The binder covered a face of a DUF503 domain-containing protein from Planctomycetota, made mostly of β-strands, with nonpolar side chains at its center and polar and acidic ones around the rim. The starting design, a 64-residue minibinder, laid two helices across it.

Target: MIALGVSIGVHPWFANVAARPRWASMVIGVLQVELGIDGARSLKDKRRVVSSLKDRLHRHHQVSVAEVGSQDDCQVAIIGIVLASSDVSHCQSVLDRILVRIRDLRGCALNDQTTEILTGR

Starting design: QVDEMLDAIEKKFIKYFLKKVLKRNGGGGSVDDIEKAVKKQVKKAFEKGKDDIKKRIENVMNNQ

Co-folded model of the target and the binder:
């Protein structure tokens, strides 16, 4: 049985982000992209493209995908992609492969991207 | 612990979306009002995806 006091000293994520505890090998990859969808003429068209992207990414990767916010322009989508991994190299590899998939999509353009990796070390 | 990581991810989403909204609006107007609207939208979208992100984090932690 794990005592609560031991959990406080070893496990608090917020305390360990600054100190990089040795037991935490977990990393969180955060990829955010702006997509231009030139062919979309309605919010329904944008929703279809975003849903197709989500399905494709979920099929090939263990990631969470969401449209981060709603913009009035049906030709622009802001997408957040999150993955958890125990390996920085694996995390970066998956994010890179996702970017390749996005660049290869027909009907949308990658206008901007930001990648960040959050570590517990 | 997991909740704090979720908060950090949410803050990254807010920062990015805010940047995009401000760029489209020419950077003018009430930044405070725009920021409040951005936070509201991101929080709503994040709430829908929070459980999935949490499960993925827990899965990695359990497999260590």
């Amino acid at each position: 049985m794990i005592a609560l006091g031991v959990s406080i000293g070893v496990h608090p994520w917020f305390a360990n982000v600054a100190a990089r505890p040795r037991w935490a090998s977990m990393v969180i990859g955060v990829l955010q992209v702006e997509l231009g969808i030139d062919g979309a003429r309605s919010l329904k068209d944008k929703r279809r493209v975003v849903s197709s992207l989500k399905d494709r990414l979920h099929r090939h990767h263990q990631v969470s995908v969401a449209e981060v916010g709603s913009q009035d322009d049906c030709q622009v989508a802001i997408i957040g992609i999150v993955l958890a991994s125990s390996d920085v190299s694996h995390c970066q590899s998956v994010l890179d492969r996702i970017l390749v998939r996005i660049r290869d999509l027909r009907g949308c353009a990658l206008n901007d991207q930001t990648t960040e990796i959050l570590t517990g070390r | 612990q997991v909740d704090e990581m979720l908060d950090a991810i949410e803050k990254k989403f807010i920062k990015y979306f805010l940047k995009k909204v401000l760029k489209r609006n020419g950077g003018g107007g009430s930044v405070d009002d725009i920021e409040k609207a951005v936070k509201k939208q991101v929080k709503k979208a994040f709430e829908k995806g929070k459980d999935d992100i949490k499960k993925r984090i827990e899965n990695v932690m359990n497999n260590q």

All structures and changes in binding described here came from computation, not experiment. Each mutant was built from and compared with the reference, the best design up to that point. Edits always refer to binder residues.

## Mutant 1: E4Q and K20L

In the first helix, Glu4 had no steady target contact, while Lys20 touched target Ile78 and formed salt bridges with Glu34 and Asp112. Predicted binding was greatly reduced, and no reliable complex emerged. Leucine cannot pair with these acids, so the lost charge was the likelier cause.

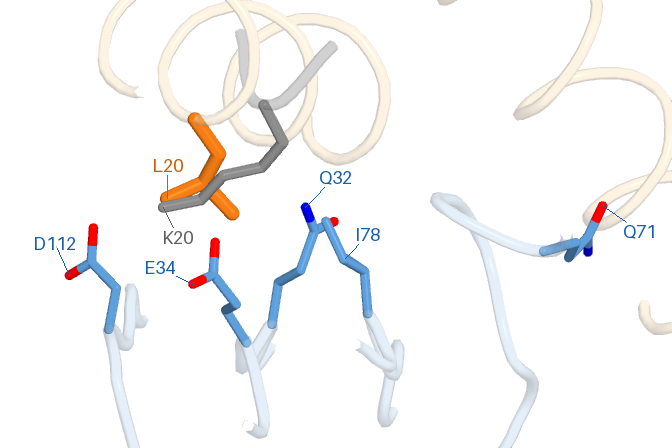
K20L near target Glu34, Ile78 and Asp112, with the old side chain gray, the new one orange and target residues blue. These views use one predicted model apiece and draw its polar contacts as dashes; the text follows the consensus of the predictions, so the two can differ.

## Mutant 2: E4S and F13Y

The Glu4 edit accompanied one at Phe13, which rested against target Val30, Gln32, Val68, Gly80 and Val82. This mutant was expected to be a much weaker binder, and its placement was uncertain. The added hydroxyl probably found neither room nor a partner in that largely nonpolar patch.

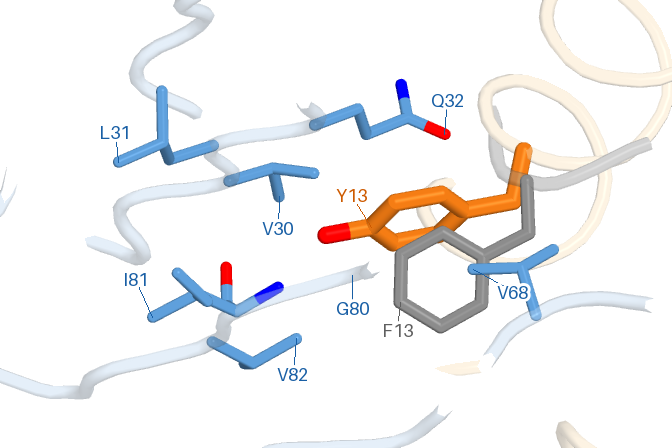
F13Y, laid onto the reference pose, among target Val30, Gln32, Val68, Gly80 and Val82.

## Mutant 3: F13D and Q41S

Phe13 occupied the central patch, and Gln41, in the second helix, hydrogen-bonded to the backbone of target Ser70. Predicted binding was sharply reduced, with no trustworthy pose. Burying a carboxylate among valines would be costly, although the shortened residue 41 may also have contributed.

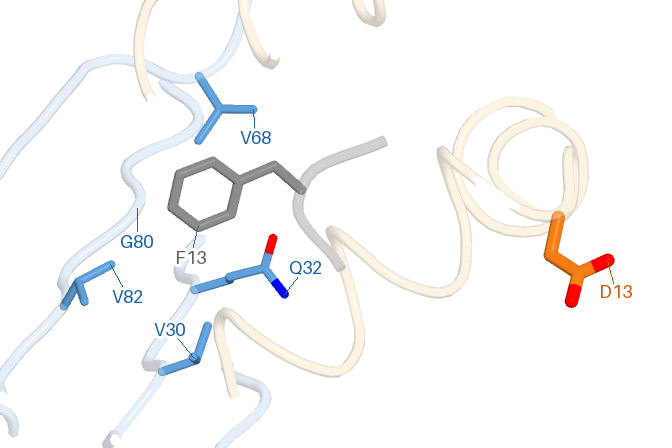
F13D, superimposed on the reference pose, near target Val30, Val68 and Val82.

## Mutant 4: F13S and R24M

Besides the ring of Phe13, these edits replaced Arg24, which touched target Val76 and formed a salt bridge with Asp73. A far weaker binder was expected, again without a dependable pose. Serine would leave the central patch unfilled and methionine would give up the charge pair; either could have mattered.

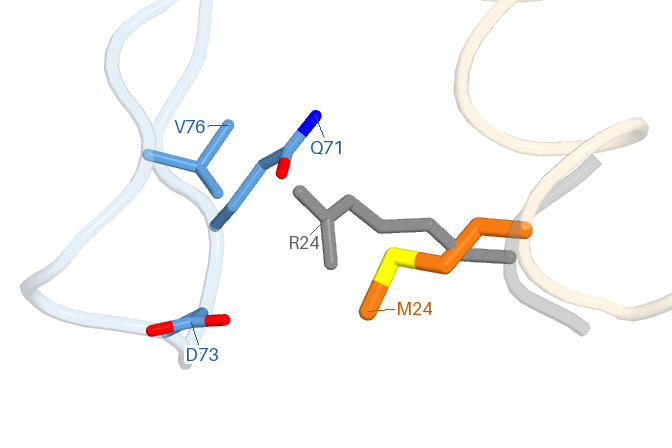
R24M, placed on the reference pose, beside target Gln71, Asp73 and Val76.

## Mutant 5: E4L and Y16F

Glu4 lay clear of the target, whereas Tyr16 contacted target Gln32, Val33, Ile78 and Thr114 and hydrogen-bonded to Asp112. Predicted binding was greatly improved, and both edits entered the reference.

Phe16 kept all these neighbors without the hydrogen bond, binder Ala45 gained contact with target Val68, and Leu4 made no steady contact. The hydroxyl may not have repaid the cost of shedding water, and leucine may have stabilized the helix. The two effects were not separated.

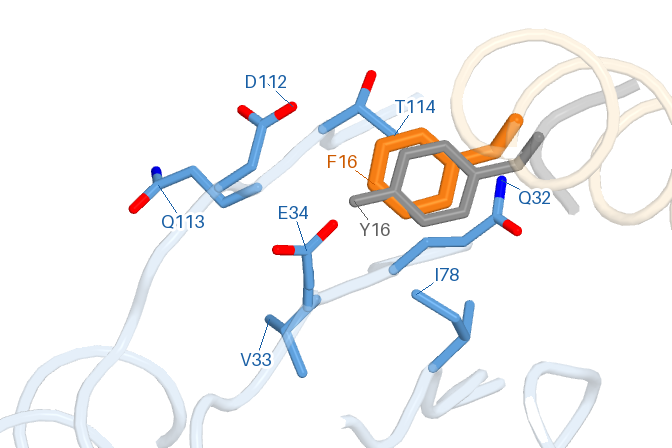
Y16F among target Gln32, Val33, Ile78, Asp112 and Thr114.

## Mutant 6: K19V and R56L

Lys19 formed a salt bridge with target Asp112. Arg56, in the second helix, lay against target Gln62 and Val63 and hydrogen-bonded to Ser64 and the Val63 backbone. The mutant was expected to be a much weaker binder.

Val19 lost touch with the target. Leu56 contacted the same stretch without hydrogen bonds, and binder Asp52 also lost its bond to target Ser64. Stripping away these polar links plausibly loosened both helices.

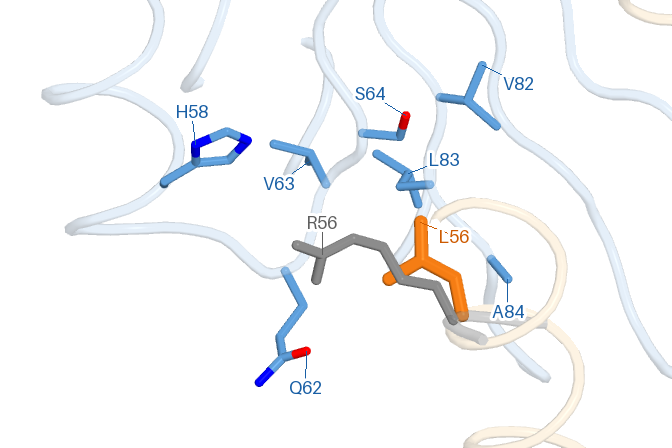
R56L beside target Gln62, Val63 and Ser64.

## Mutant 7: Q41E and R56K

In this reference Gln41 only grazed the target from Val68 to Gln71, while Arg56 bonded to target Val63 and Ser64. Predicted binding was heavily reduced.

Glu41 gained hydrogen bonds to the backbone of target Ser70 and Gln71, but Lys56 made neither of arginine's bonds. Positive charge alone therefore seemed insufficient at position 56, though the new acid could have carried its own cost.

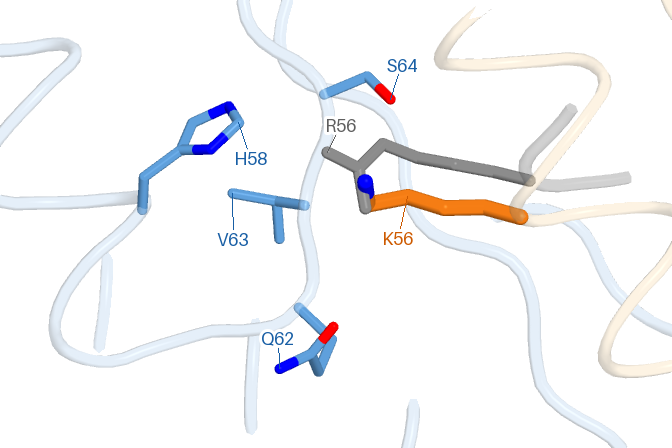
R56K near target His58, Gln62, Val63 and Ser64.

## Mutant 8: Q1V and F13L

Gln1, at the binder's tip, touched target Trp23, and Phe13 covered the valine-rich center. Predicted binding was greatly reduced, and the complex could not be modelled with confidence. Leucine is nonpolar but branched, so the site may have required a flat ring. An effect of Q1V was not excluded.

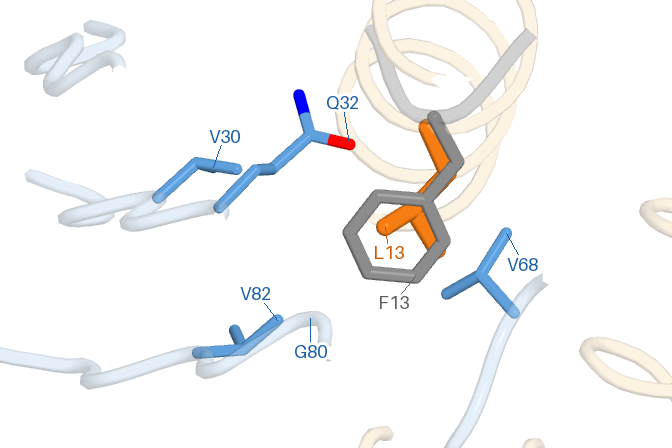
F13L, overlaid on the reference pose, among target Val30, Gln32, Val68, Gly80 and Val82.

## Mutant 9: K12R and F17Y

Lys12 formed a salt bridge with target Glu116 and a backbone hydrogen bond with Gln32. Phe17 rested on target Gly69 and Ile78. The result was expected to be a much stronger binder and became the reference.

Arg12 kept lysine's interactions and also reached target Leu118. Tyr17 retained its ring contacts and hydrogen-bonded to the backbone of target Ser70, while binder Gln41 gained a bond to target Gln71. Both edits probably suited the rim by extending existing contacts, but their shares were unknown. Unlike position 13, position 17 offered a hydroxyl a partner.

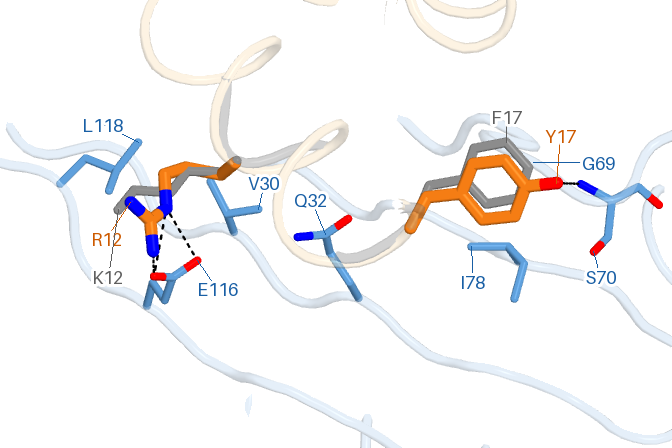
K12R and F17Y with target Gln32, Gly69, Ser70, Ile78, Glu116 and Leu118.

## Mutant 10: F13M and R56Y

These edits replaced the central ring of Phe13 and the hydrogen bonds from Arg56 to target Val63 and Ser64. Predicted binding was reduced by a wide margin.

Met13 no longer reached target Val30 or Val82. Tyr56 spread over more surface and bonded to the backbone of target Gln62 and Ala84, yet neither it nor binder Asp52 bonded to target Ser64. The broader contact apparently failed to offset these losses.

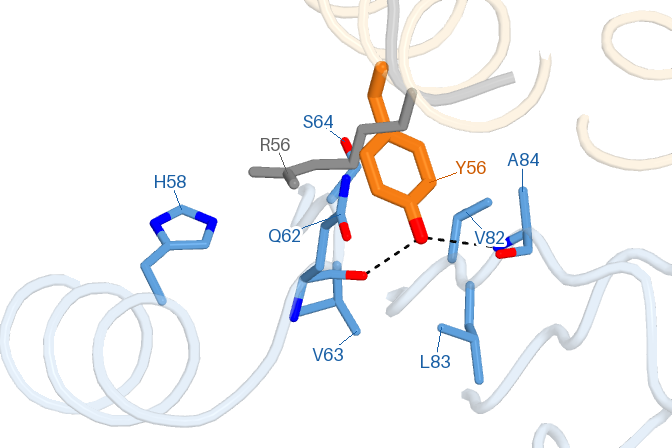
R56Y near target Gln62, Val63, Ser64, Val82, Leu83 and Ala84.

## Mutant 11: A45G and M61L

In the second helix, Ala45 touched target Val68 and Met61 touched target Met26. Predicted binding was essentially unchanged, so the reference stood. Gly45 only brushed the surface, while Leu61 maintained the Met26 contact. The alanine methyl group seemed to matter little, unless small gains elsewhere masked its loss.

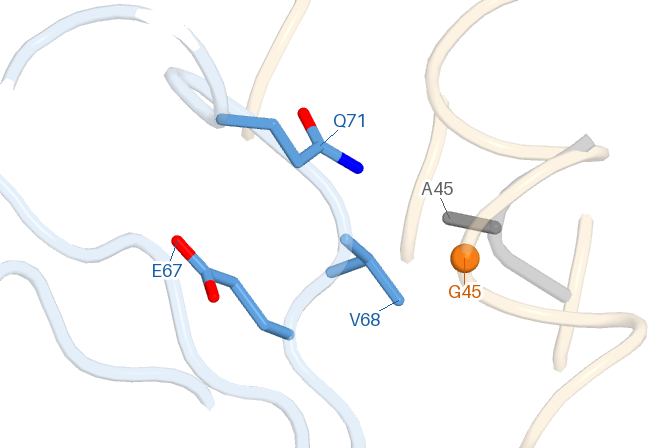
A45G beside target Glu67, Val68 and Gln71.

## Mutant 12: L4M and D52L

Leu4 lightly touched target Trp23, and Asp52 hydrogen-bonded to target Ser64. A weaker binder was expected.

Met4 remained just as peripheral. Leu52 lay against target His58 and Ser64 but could not hydrogen-bond, and binder Arg56 lost its own bond to that serine. Asp52 may thus have helped to position the arginine.

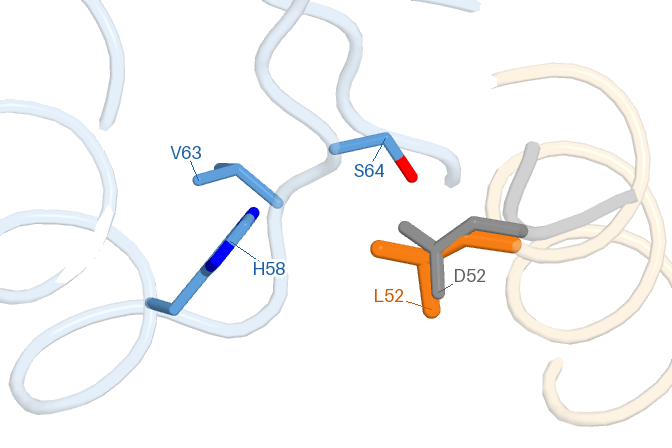
D52L near target His58, Val63 and Ser64.

## Mutant 13: M61L and N63S

Met61 contacted target Met26, while Asn63 had no steady partner. Predicted binding stayed about the same, and neither edit was kept. Leu61 again touched Met26 and Ser63 remained free, suggesting that either nonpolar side chain served at position 61.

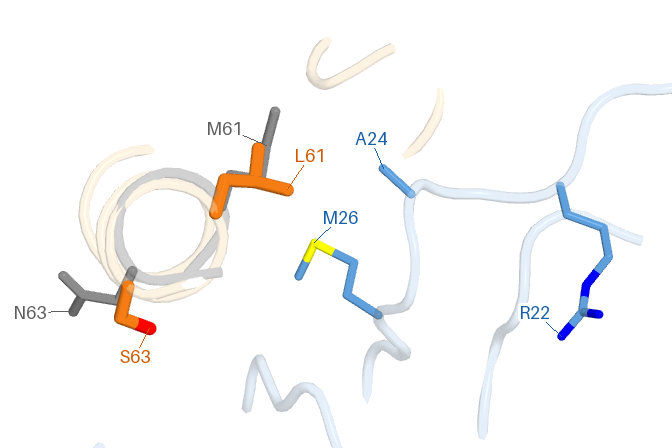
M61L and N63S with target Arg22, Ala24 and Met26.

## Mutant 14: D52I and N62L

Asp52 bonded to target Ser64, whereas Asn62 made no lasting contact. Predicted binding was reduced. Ile52 scarcely reached the serine, binder Arg56 no longer packed against it, and Leu62 stayed off the target. As with leucine, the likely problem was a nonpolar group at position 52 facing a hydroxyl.

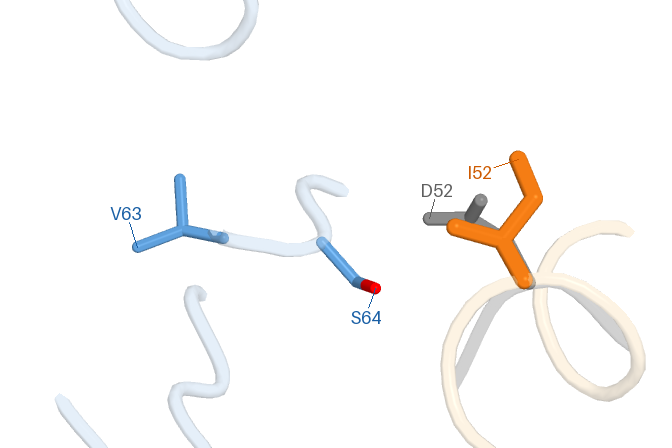
D52I beside target Val63 and Ser64.

## Mutant 15: I9L and Q41Y

Ile9, in the first helix, contacted target Ile28 and Val82, and Gln41 hydrogen-bonded to target Gln71. This pair was expected to give a much weaker binder.

Leu9 shifted from Ile28 to Val30, which binder Phe13 ceased to touch. Tyr41 gave up the hydrogen bond and settled on target Val68 and Gly69, while binder Val42 lost its contact with Val68. Each new side chain may have crowded a neighbor.

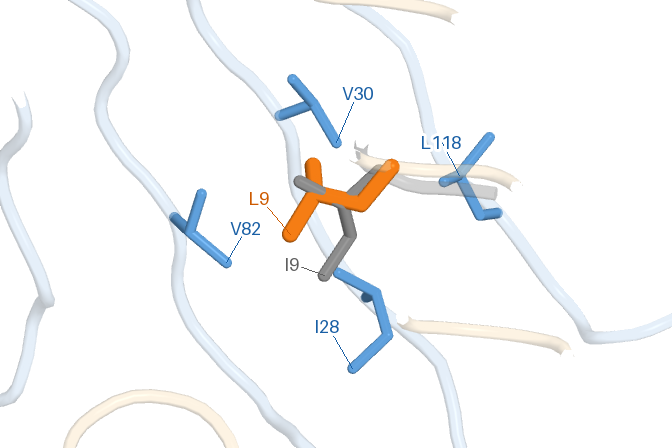
I9L among target Ile28, Val30, Val82 and Leu118.

## Mutant 16: I9V and R56T

Ile9 spanned target Ile28 and Val82, and Arg56 lay along target Gln62 to Ser64, bonding to Val63 and Ser64. Predicted binding was roughly unchanged, and the reference was retained.

Val9 kept only Val82. Thr56 touched target Leu83 and preserved the bond to Ser64, which also gained backbone hydrogen bonds with binder Asp52 and Ile53. Leucine, lysine and tyrosine at position 56 had all lost the serine bond, so it probably mattered more than size or charge.

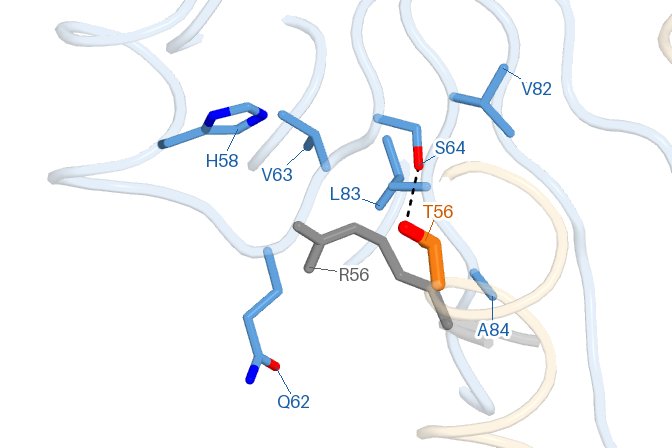
R56T near target Gln62, Val63, Ser64 and Leu83.

## Mutant 17: F16A and D52H

Phe16 covered target Gln32, Val33, Ile78, Asp112 and Thr114, while Asp52 bonded to target Ser64. Predicted binding was greatly reduced.

His52 kept that bond and added contact with target His58. Ala16, however, reached only Thr114, and binder Arg12 and Phe13 lost links to target Gln32 and Val68, respectively. Removing the ring was the more probable cause.

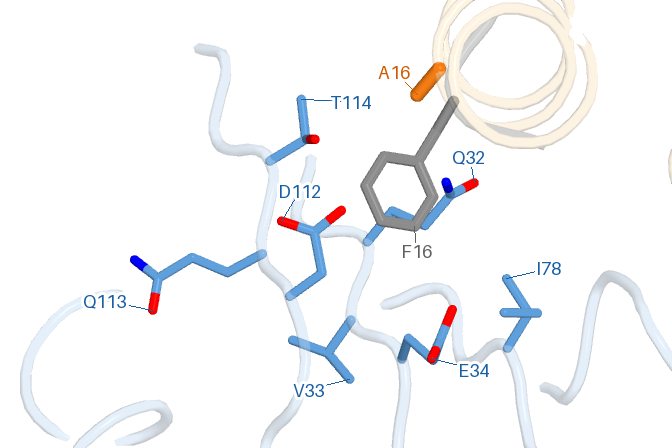
F16A among target Gln32, Val33, Ile78, Asp112 and Thr114.

## What the target favored

Mutant 9 was the best design overall, carrying E4L, K12R, Y16F and F17Y. Its interface was modelled with confidence, and it was expected to be a much stronger binder than the start.

Final design: QVDLMLDAIEKRFIKFYLKKVLKRNGGGGSVDDIEKAVKKQVKKAFEKGKDDIKKRIENVMNNQ

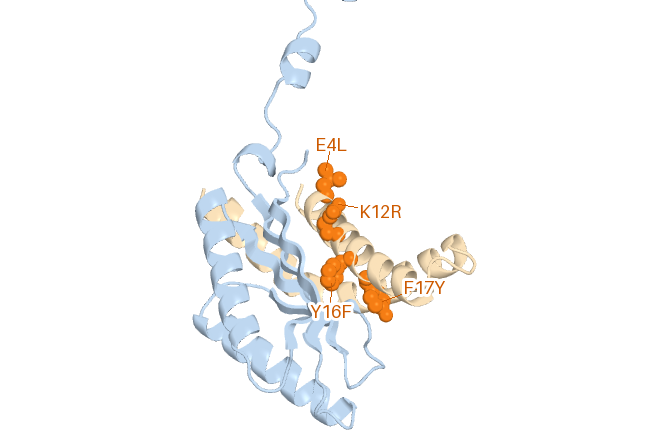
The final complex, with the target pale blue, the binder pale orange and side chains that differ from the start as orange spheres.

Since edits came in pairs, preferences at single positions remained inferences. On the first helix, the predictions favored phenylalanine at position 13, over target Val30, Val68, Gly80 and Val82; every mutant that replaced it fared much worse. They also favored a nonpolar ring at 16, tyrosine at 17 for the target's Ser70 backbone, and a β-branched residue at 9. Positive charges suited the acidic rim, with binder Arg12 facing target Glu116 and binder Lys20 facing target Glu34 and Asp112.

On the second helix, the predictions favored hydrogen bonds to target Ser64, from aspartate at 52 and arginine or threonine at 56, along with glutamine at 41 and nonpolar contact with target Met26. They argued against shrinking the aromatic core, placing polar groups at position 13, and trading the rim's salt bridges or Ser64 hydrogen bonds for nonpolar bulk.